# Designing a minibinder for a MarR family regulator

How does a small helical protein grip a surface where acidic side chains lie right beside greasy ones? It has to cover nonpolar groups without leaving the neighbouring charges cut off from both water and a partner. That is the problem at this site on a DNA-binding MarR family transcriptional regulator from Actinomycetes.

Target sequence: MYAMSSEGSFNELVHEPIRLRICGLLRAVDELDFAVLRDTLGISDAALSKHLKVLATAGFVTSKKIASEARADARRLTWLRLTDVGRGVFDDHIRALRKIAAGTDAFA

Starting minibinder, 74 residues: MSERERKRLEEFMELEFVKLNSRAKKMAEEGHSEEEILRAVREFERKLEELGVDNPALKRHVEDLREFIEDFFR

The two are predicted to dock like this:
């Protein structure tokens, strides 16, 4: 049994500044639409799409479409969320960062 | 108020909008009334004014949320 030995695990994919923010926002809410995420991050459609592809390929993020006839607004109708794996990886990454920030391993 | 403090307030309100937007859309799907949901949006707008946050993209997203809610209940 080895799961209990991990007090956090740094993840390089998640640590990229934009992707860290993406995961943080998606951890805070159930689902978030693409346009709001894009503008909150202050980046372009293309940049957000590229980062989301990296996260999706790793199995950390998934998307769904909201039922609508407005095909011209597909990106505004796309909702994003962390997968169960993505949530776990993000939480582990944050625990690793907290140890780094504490400087003394603030183990309780 | 310093530029750093103003930026922090803006970032805080951007994050608060993310929460409002997600909750408002969920409330509409769960059968809450239009009035109830729009009240939450108006409370957010009042706080923006109170804190002096002037962010055009955020204001546009608030307007888009209002339109979504109104269209949902037509």
């Amino acid at each position: 049994m080895y799961a209990m030995s991990s007090e956090g695990s740094f993840n390089e994919l998640v640590h990229e500044p934009i992707r860290l923010r993406i995961c943080g926002l998606l951890r805070a809410v159930d689902e978030l639409d693409f346009a709001v995420l894009r503008d909150t991050l202050g980046i372009s459609d293309a940049a957000l799409s590229k980062h989301l592809k990296v996260l999706a390929t790793a199995g950390f993020v998934t998307s769904k479409k909201i039922a609508s006839e407005a095909r011209a607004d597909a990106r505004r109708l796309t909702w994003l969320r962390l997968t169960d794996v993505g949530r776990g990886v993000f939480d582990d990454h944050i625990r690793a960062l907290r140890k780094i920030a504490a400087g003394t391993d603030a183990f309780a | 108020m310093s530029e750093r403090e103003r930026k922090r307030l803006e970032e805080f309100m951007e994050l608060e909008f993310v929460k409002l937007n997600s909750r408002a859309k969920k409330m509409a799907e769960e059968g809450h009334s239009e009035e109830e949901i729009l009240r939450a949006v108006r409370e957010f707008e009042r706080k923006l004014e109170e804190l002096g946050v002037d962010n055009p993209a955020l204001k546009r997203h608030v307007e888009d949320l209002r339109e979504f809610i109104e269209d949902f209940f037509r």

All structures and binding outcomes here come from computation, not from experiment. Each design changes the binder and is compared with the baseline, the best design so far.

## Binder helix 1 and its surroundings

What does Phe17Met + Val18Glu do? Binder Phe17 rests on target Val36, and binder Val18 sits among target Val29, Leu32 and Thr40. The pair is predicted to weaken binding greatly, leaving no reliable bound arrangement. A carboxylate in nonpolar surroundings is a likely cause, though the lost ring may also matter.

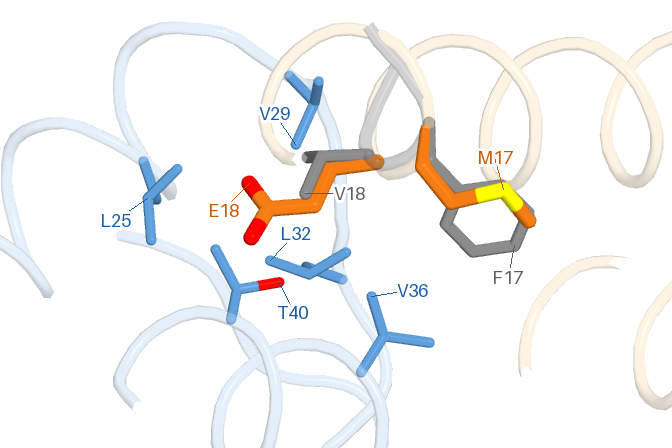
Phe17Met + Val18Glu overlaid on the baseline pose, with old side chains gray, new ones orange, and target residues including Val29, Leu32, Val36 and Thr40 blue. These views use one predicted model apiece and draw its polar contacts as dashes; only those that persist from model to model count as bonds in the text.

How does Lys25Arg + Arg60Pro fare? Binder Lys25 forms a salt bridge with target Asp33 and lies against target Trp79, while binder Arg60, on helix 3, has no lasting contact. The combination is predicted to be very harmful, and the complex becomes uncertain. Proline may disrupt the helix, or arginine may fit poorly at 25; this design cannot separate the two.

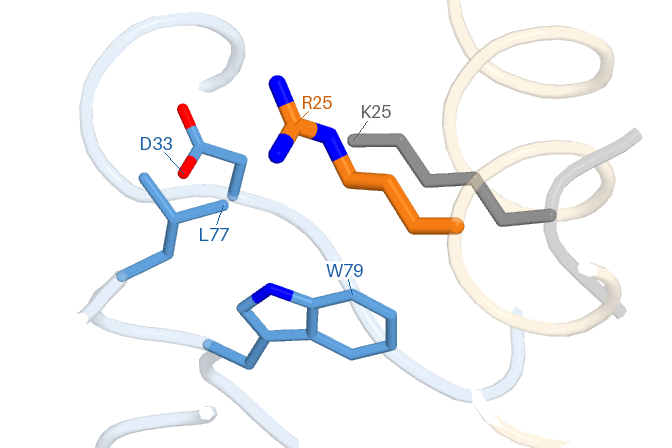
Lys25Arg beside target Asp33, Leu77 and Trp79.

Does Leu15Ala make a difference? Binder Leu15 only grazes target Leu25. The change is predicted to weaken binding, and the binder cannot be placed with confidence. So faint a contact does not readily explain the loss.

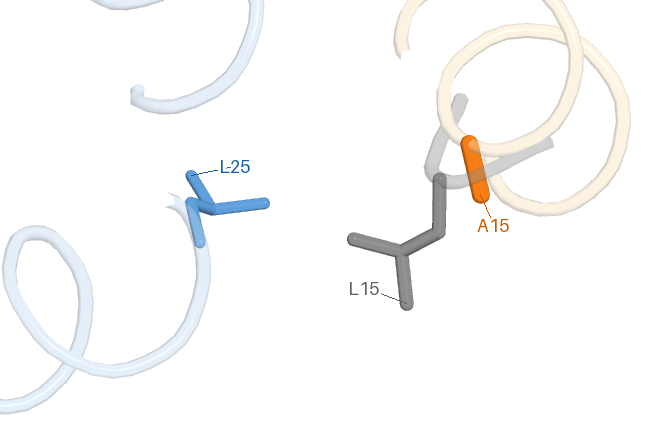
Leu15Ala next to target Leu25.

What happens with Lys25Met? This keeps a long side chain beside target Asp33 and Trp79 but removes its charge. It is predicted to be strongly harmful, with no dependable docking. Methionine could still cover a ring but cannot form a salt bridge, which suggests that the charge matters.

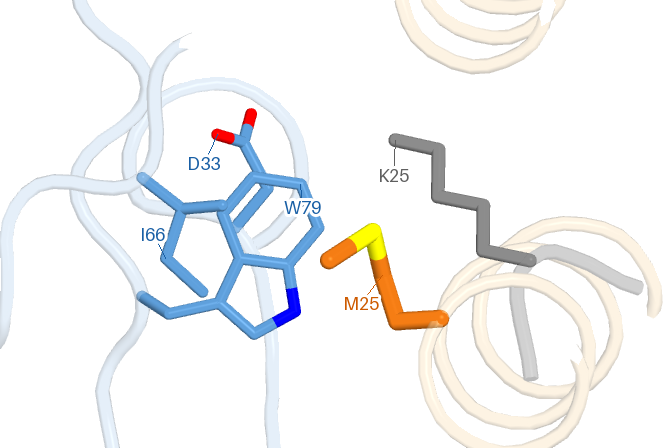
Lys25Met with target Asp33, Ile66 and Trp79.

What about Ser22Asn + Glu29Arg? Binder Ser22 touches target Val29 and hydrogen-bonds to the backbone of target Glu31; binder Glu29 has no regular partner. Together the changes are predicted to weaken binding sharply, and no clear complex emerges. Asparagine may be too large for serine's place against the loop, although the arginine could share the blame.

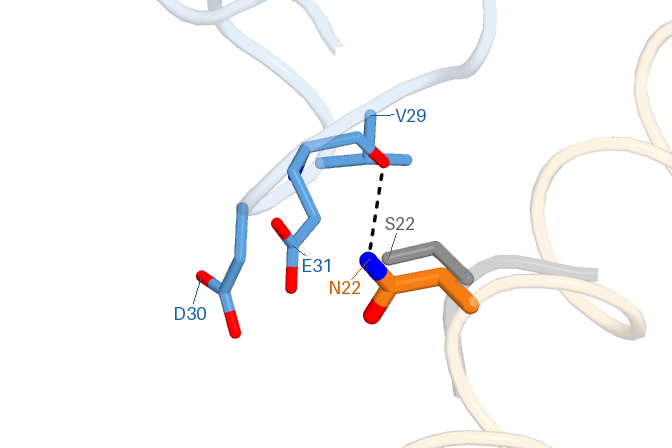
Ser22Asn against target Val29, Asp30 and Glu31.

How is Val18Arg received? It puts a long, positive side chain where valine meets target Val29, Leu32 and Thr40. The change is predicted to be very harmful, leaving the binder's position unresolved. This patch probably offers neither room for arginine nor compensation for burying its charge.

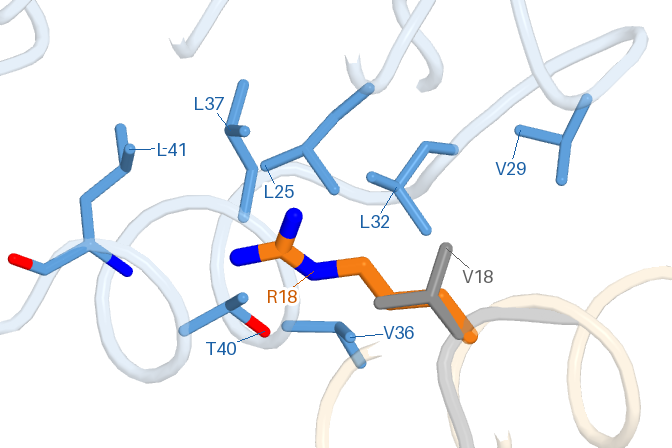
Val18Arg overlaid on the baseline pose, near target Val29, Leu32, Val36 and Thr40.

What follows from Lys25Gly + His61Tyr? Binder Lys25 engages target Asp33 and Trp79, while binder His61 nestles against target Ala35, Val36 and Asp39, hydrogen-bonding to the last. The pair is predicted to weaken binding severely, with no trustworthy pose. Glycine removes the salt bridge and tyrosine enlarges the ring, so either could be responsible.

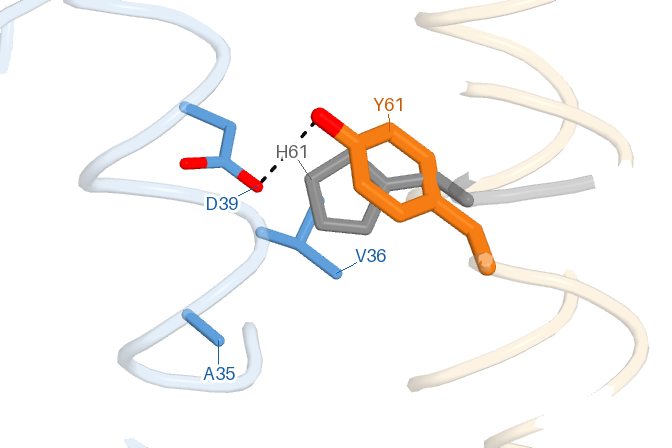
His61Tyr facing target Ala35, Val36 and Asp39.

Where does Asn21Tyr lead? Binder Asn21 makes a hydrogen bond to target Asp33. The change is predicted to be highly harmful, and the model finds no convincing fit. A bulky ring probably cannot reproduce the small amide's bond in the same space.

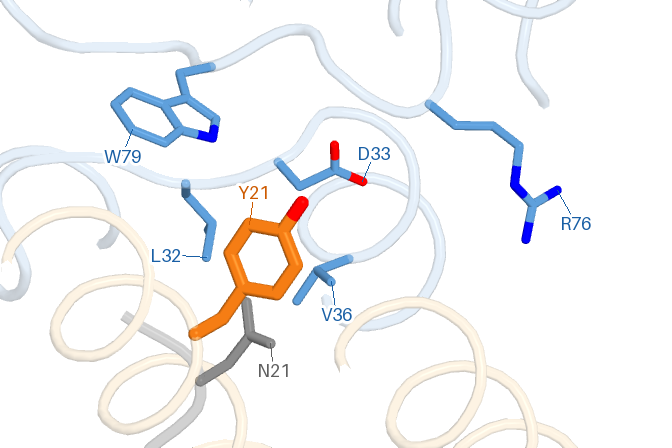
Asn21Tyr among target Leu32, Asp33, Val36, Arg76 and Trp79.

## Around target Asp39 and Thr40

What is the effect of Arg60Gly? Binder Arg60 has no persistent contact with the target. The change is predicted to be helpful, and this design becomes the baseline. Gly60 makes no lasting contact either, so the contacts do not explain the gain.

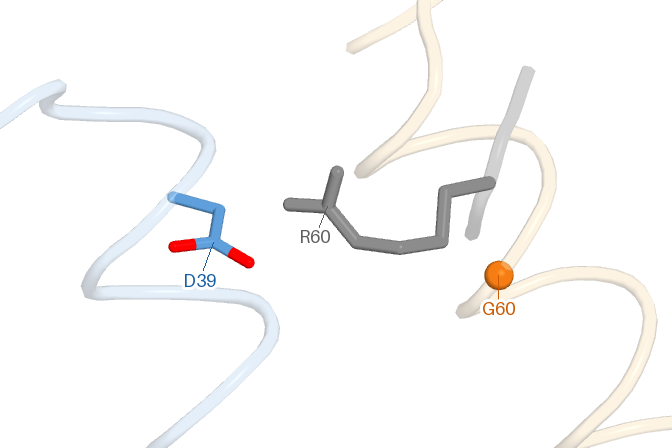
Arg60Gly shown with target Asp39.

What does Glu14Phe do? Binder Glu14 just brushes target Asp39 and Thr40. The change is predicted to strengthen binding and joins Gly60 in the baseline. The ring now lies against both residues, although a contact between binder Asp71 and target Ala70 is lost. Removing a negative charge near an aspartate and adding a broad packing surface may both help.

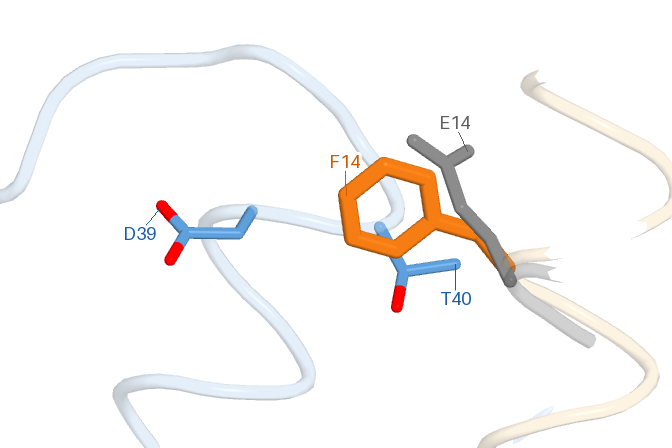
Glu14Phe beside target Asp39 and Thr40.

How does Phe14Val compare? It replaces the ring lying on target Asp39 and Thr40 with a smaller nonpolar group. This is predicted to be very harmful, and no reliable complex remains. Being nonpolar seems insufficient: valine has less reach, and its branched shape suits helices less well.

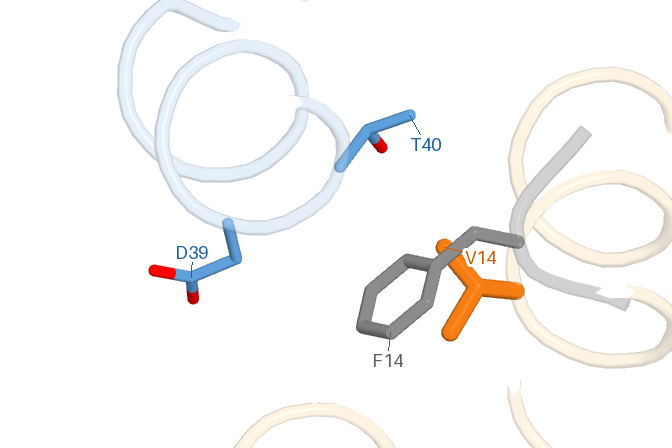
Phe14Val beside target Asp39 and Thr40.

What does His61Tyr do alone? The histidine touches target Ala35 and Val36 and hydrogen-bonds to target Asp39. The change is predicted to weaken binding greatly, leaving the docking uncertain even with binder Lys25 intact. Tyrosine's polar group sits farther from the backbone, so it likely overshoots the aspartate or crowds the target helix.

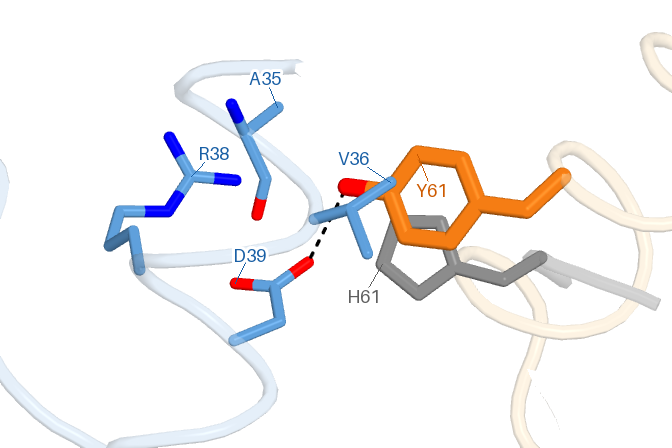
His61Tyr with target Ala35, Val36, Arg38 and Asp39.

And Phe14Tyr? This adds a hydroxyl to the ring covering target Asp39 and Thr40. It is predicted to be harmless but brings no clear gain, so the baseline keeps phenylalanine. Tyrosine makes the same contacts, suggesting that the ring is what counts.

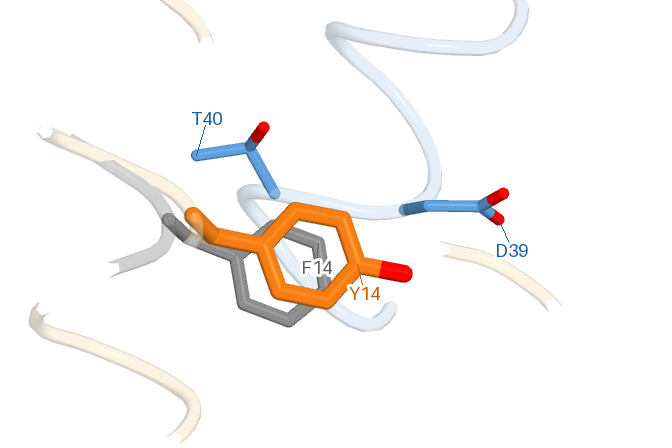
Phe14Tyr beside target Asp39 and Thr40.

## The target's strands, acidic loop and adjoining patch

What comes of Ala28Leu + Asp64Thr? Neither binder Ala28, on helix 1, nor binder Asp64, on helix 3, touches the target consistently. The pair is predicted to strengthen binding, and both changes enter the baseline. Binder Thr64 now meets target Leu77, while binder Leu28 has no lasting contact. Binder Asn21 also gains packing against target Leu32 and Trp79 and a hydrogen bond to the backbone of target Asp33. Threonine plausibly suits a leucine neighbour better than charged aspartate does, but neither change can be credited alone.

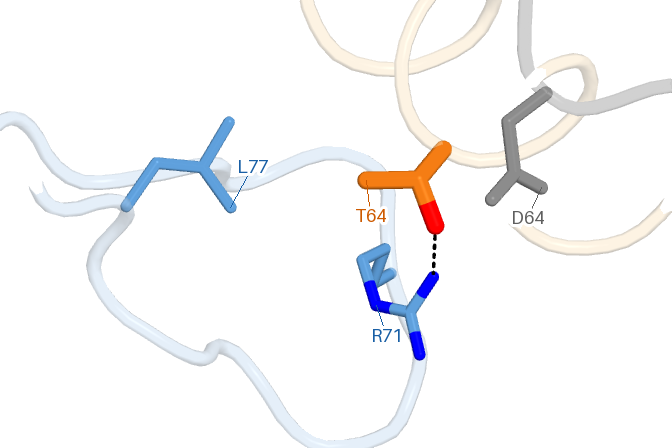
Asp64Thr near target Arg71 and Leu77.

How does Ser22Glu play out? In this baseline, the serine touches target Val29 and hydrogen-bonds to the backbone of target Asp30 and Glu31. The change is predicted to be strongly harmful. Glutamate lies against target Val29 and Asp30 and keeps only the Asp30 backbone bond, while binder Asn21 loses its newly gained contacts. A longer, negative side chain probably pushes the helix away from this acidic loop.

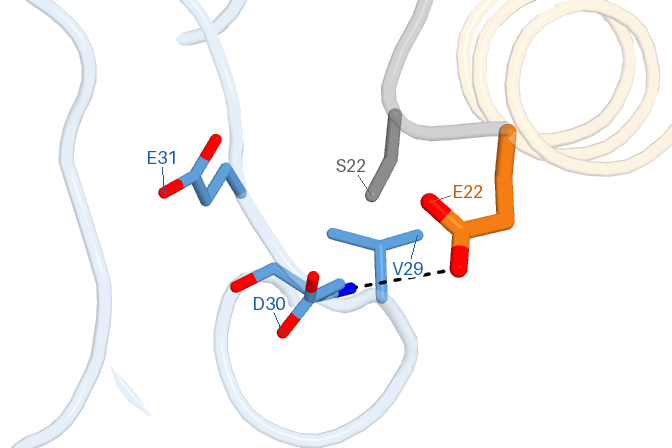
Ser22Glu against target Val29, Asp30 and Glu31.

Does Lys26Arg alter anything? Binder Lys26 forms a salt bridge with target Asp30. The swap is predicted to be harmless, with binding about the same, and the baseline retains lysine. Arginine keeps the bridge, so either positive group appears to serve.

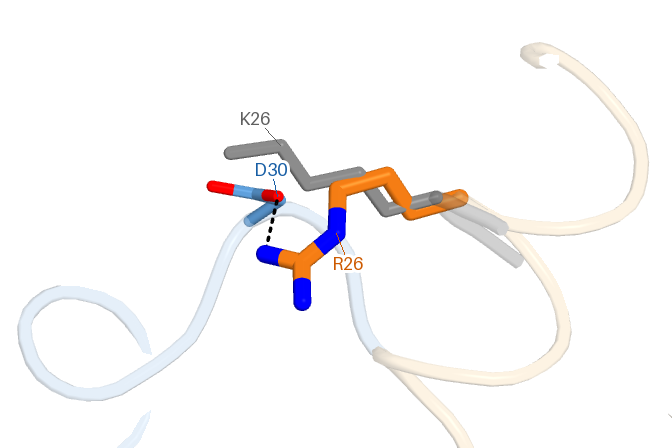
Lys26Arg next to target Asp30.

What happens with Phe68Asp? Binder Phe68 lies across target Ile66, Leu77 and Trp79 on the strands. The change is predicted to weaken binding by a wide margin. Aspartate forms a salt bridge with target Arg71 instead, and binder Asn21 loses its packing and backbone bond. The ion pair apparently cannot repay the loss of nonpolar cover.

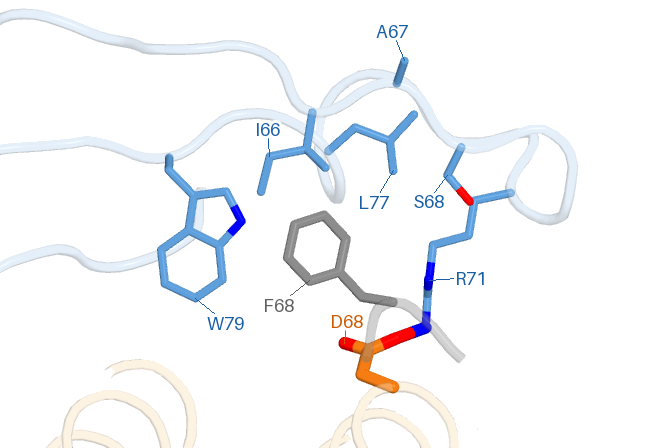
Phe68Asp with target Ile66, Arg71, Leu77 and Trp79.

How does Ser22Gln + Arg23Glu fare? Binder Ser22 touches target Val29 and bonds to the loop backbone, whereas binder Arg23 has no regular target partner. The pair is predicted to be very harmful, with no well-defined complex. This fits a size limit at 22, though reversing the charge at 23 near an acidic loop may contribute.

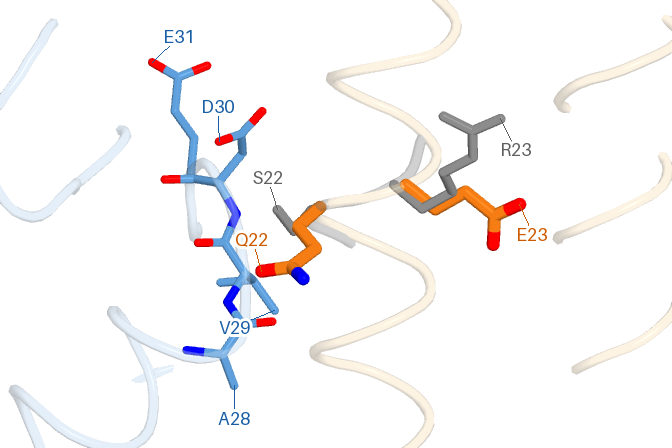
Ser22Gln + Arg23Glu overlaid on the baseline pose, by target Ala28, Val29, Asp30 and Glu31.

What about Val18Leu? Valine here contacts target Leu32 and Thr40, and leucine is also nonpolar, with one more carbon. The change is predicted to weaken binding greatly, and the binder has no dependable placement. Together with the glutamate and arginine designs, this suggests a tight space that selects for size and shape.

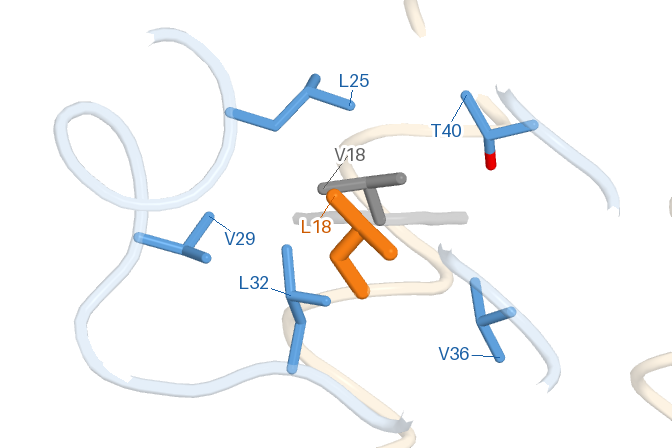
Val18Leu among target Leu25, Val29, Leu32, Val36 and Thr40.

## The whole interface

The best design carries Glu14Phe + Ala28Leu + Arg60Gly + Asp64Thr. Together these changes are predicted to strengthen binding greatly over the start, with a confidently modelled interface.

Its sequence: MSERERKRLEEFMFLEFVKLNSRAKKMLEEGHSEEEILRAVREFERKLEELGVDNPALKGHVETLREFIEDFFR

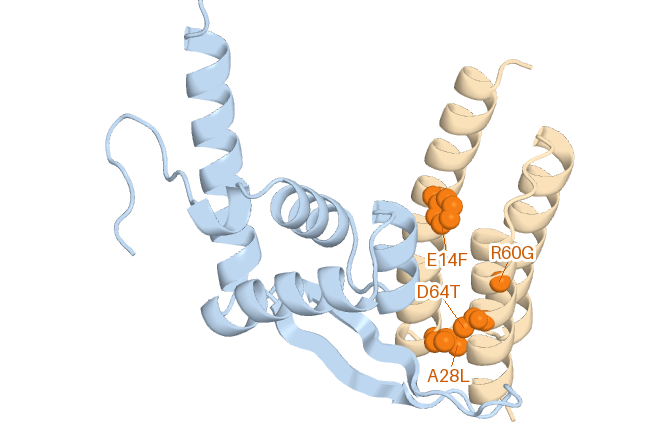
The final complex, with the target pale blue, the binder pale orange and side chains that differ from the start as orange spheres.

What does this target want from a binder? On binder helix 1, the predictions favor an aromatic ring at 14 over target Asp39 and Thr40, and a compact valine at 18 against target Leu32 and Thr40. Binder Phe17 covers target Val36, though it is never changed alone. Small polar residues, binder Asn21 and Ser22, bond to the backbone of the target's loop. Positive charges meet that loop's acids: lysine or arginine at 26 pairs with target Asp30, and lysine at 25 lies on target Trp79, bridging to target Asp33 at the start and target Glu31 in the final design.

On binder helix 3, they favor histidine at 61 to bond with target Asp39 and phenylalanine at 68 to cover the nonpolar strands. Threonine at 64 adds a contact with target Leu77, but is assessed only alongside binder Leu28.

They argue against larger side chains at binder positions 18, 21, 22 and 61, against giving up the ring at 14 or 68, and against removing the charge at 25. Acidic side chains are likewise disfavored where they face the target's nonpolar patches or its acidic loop.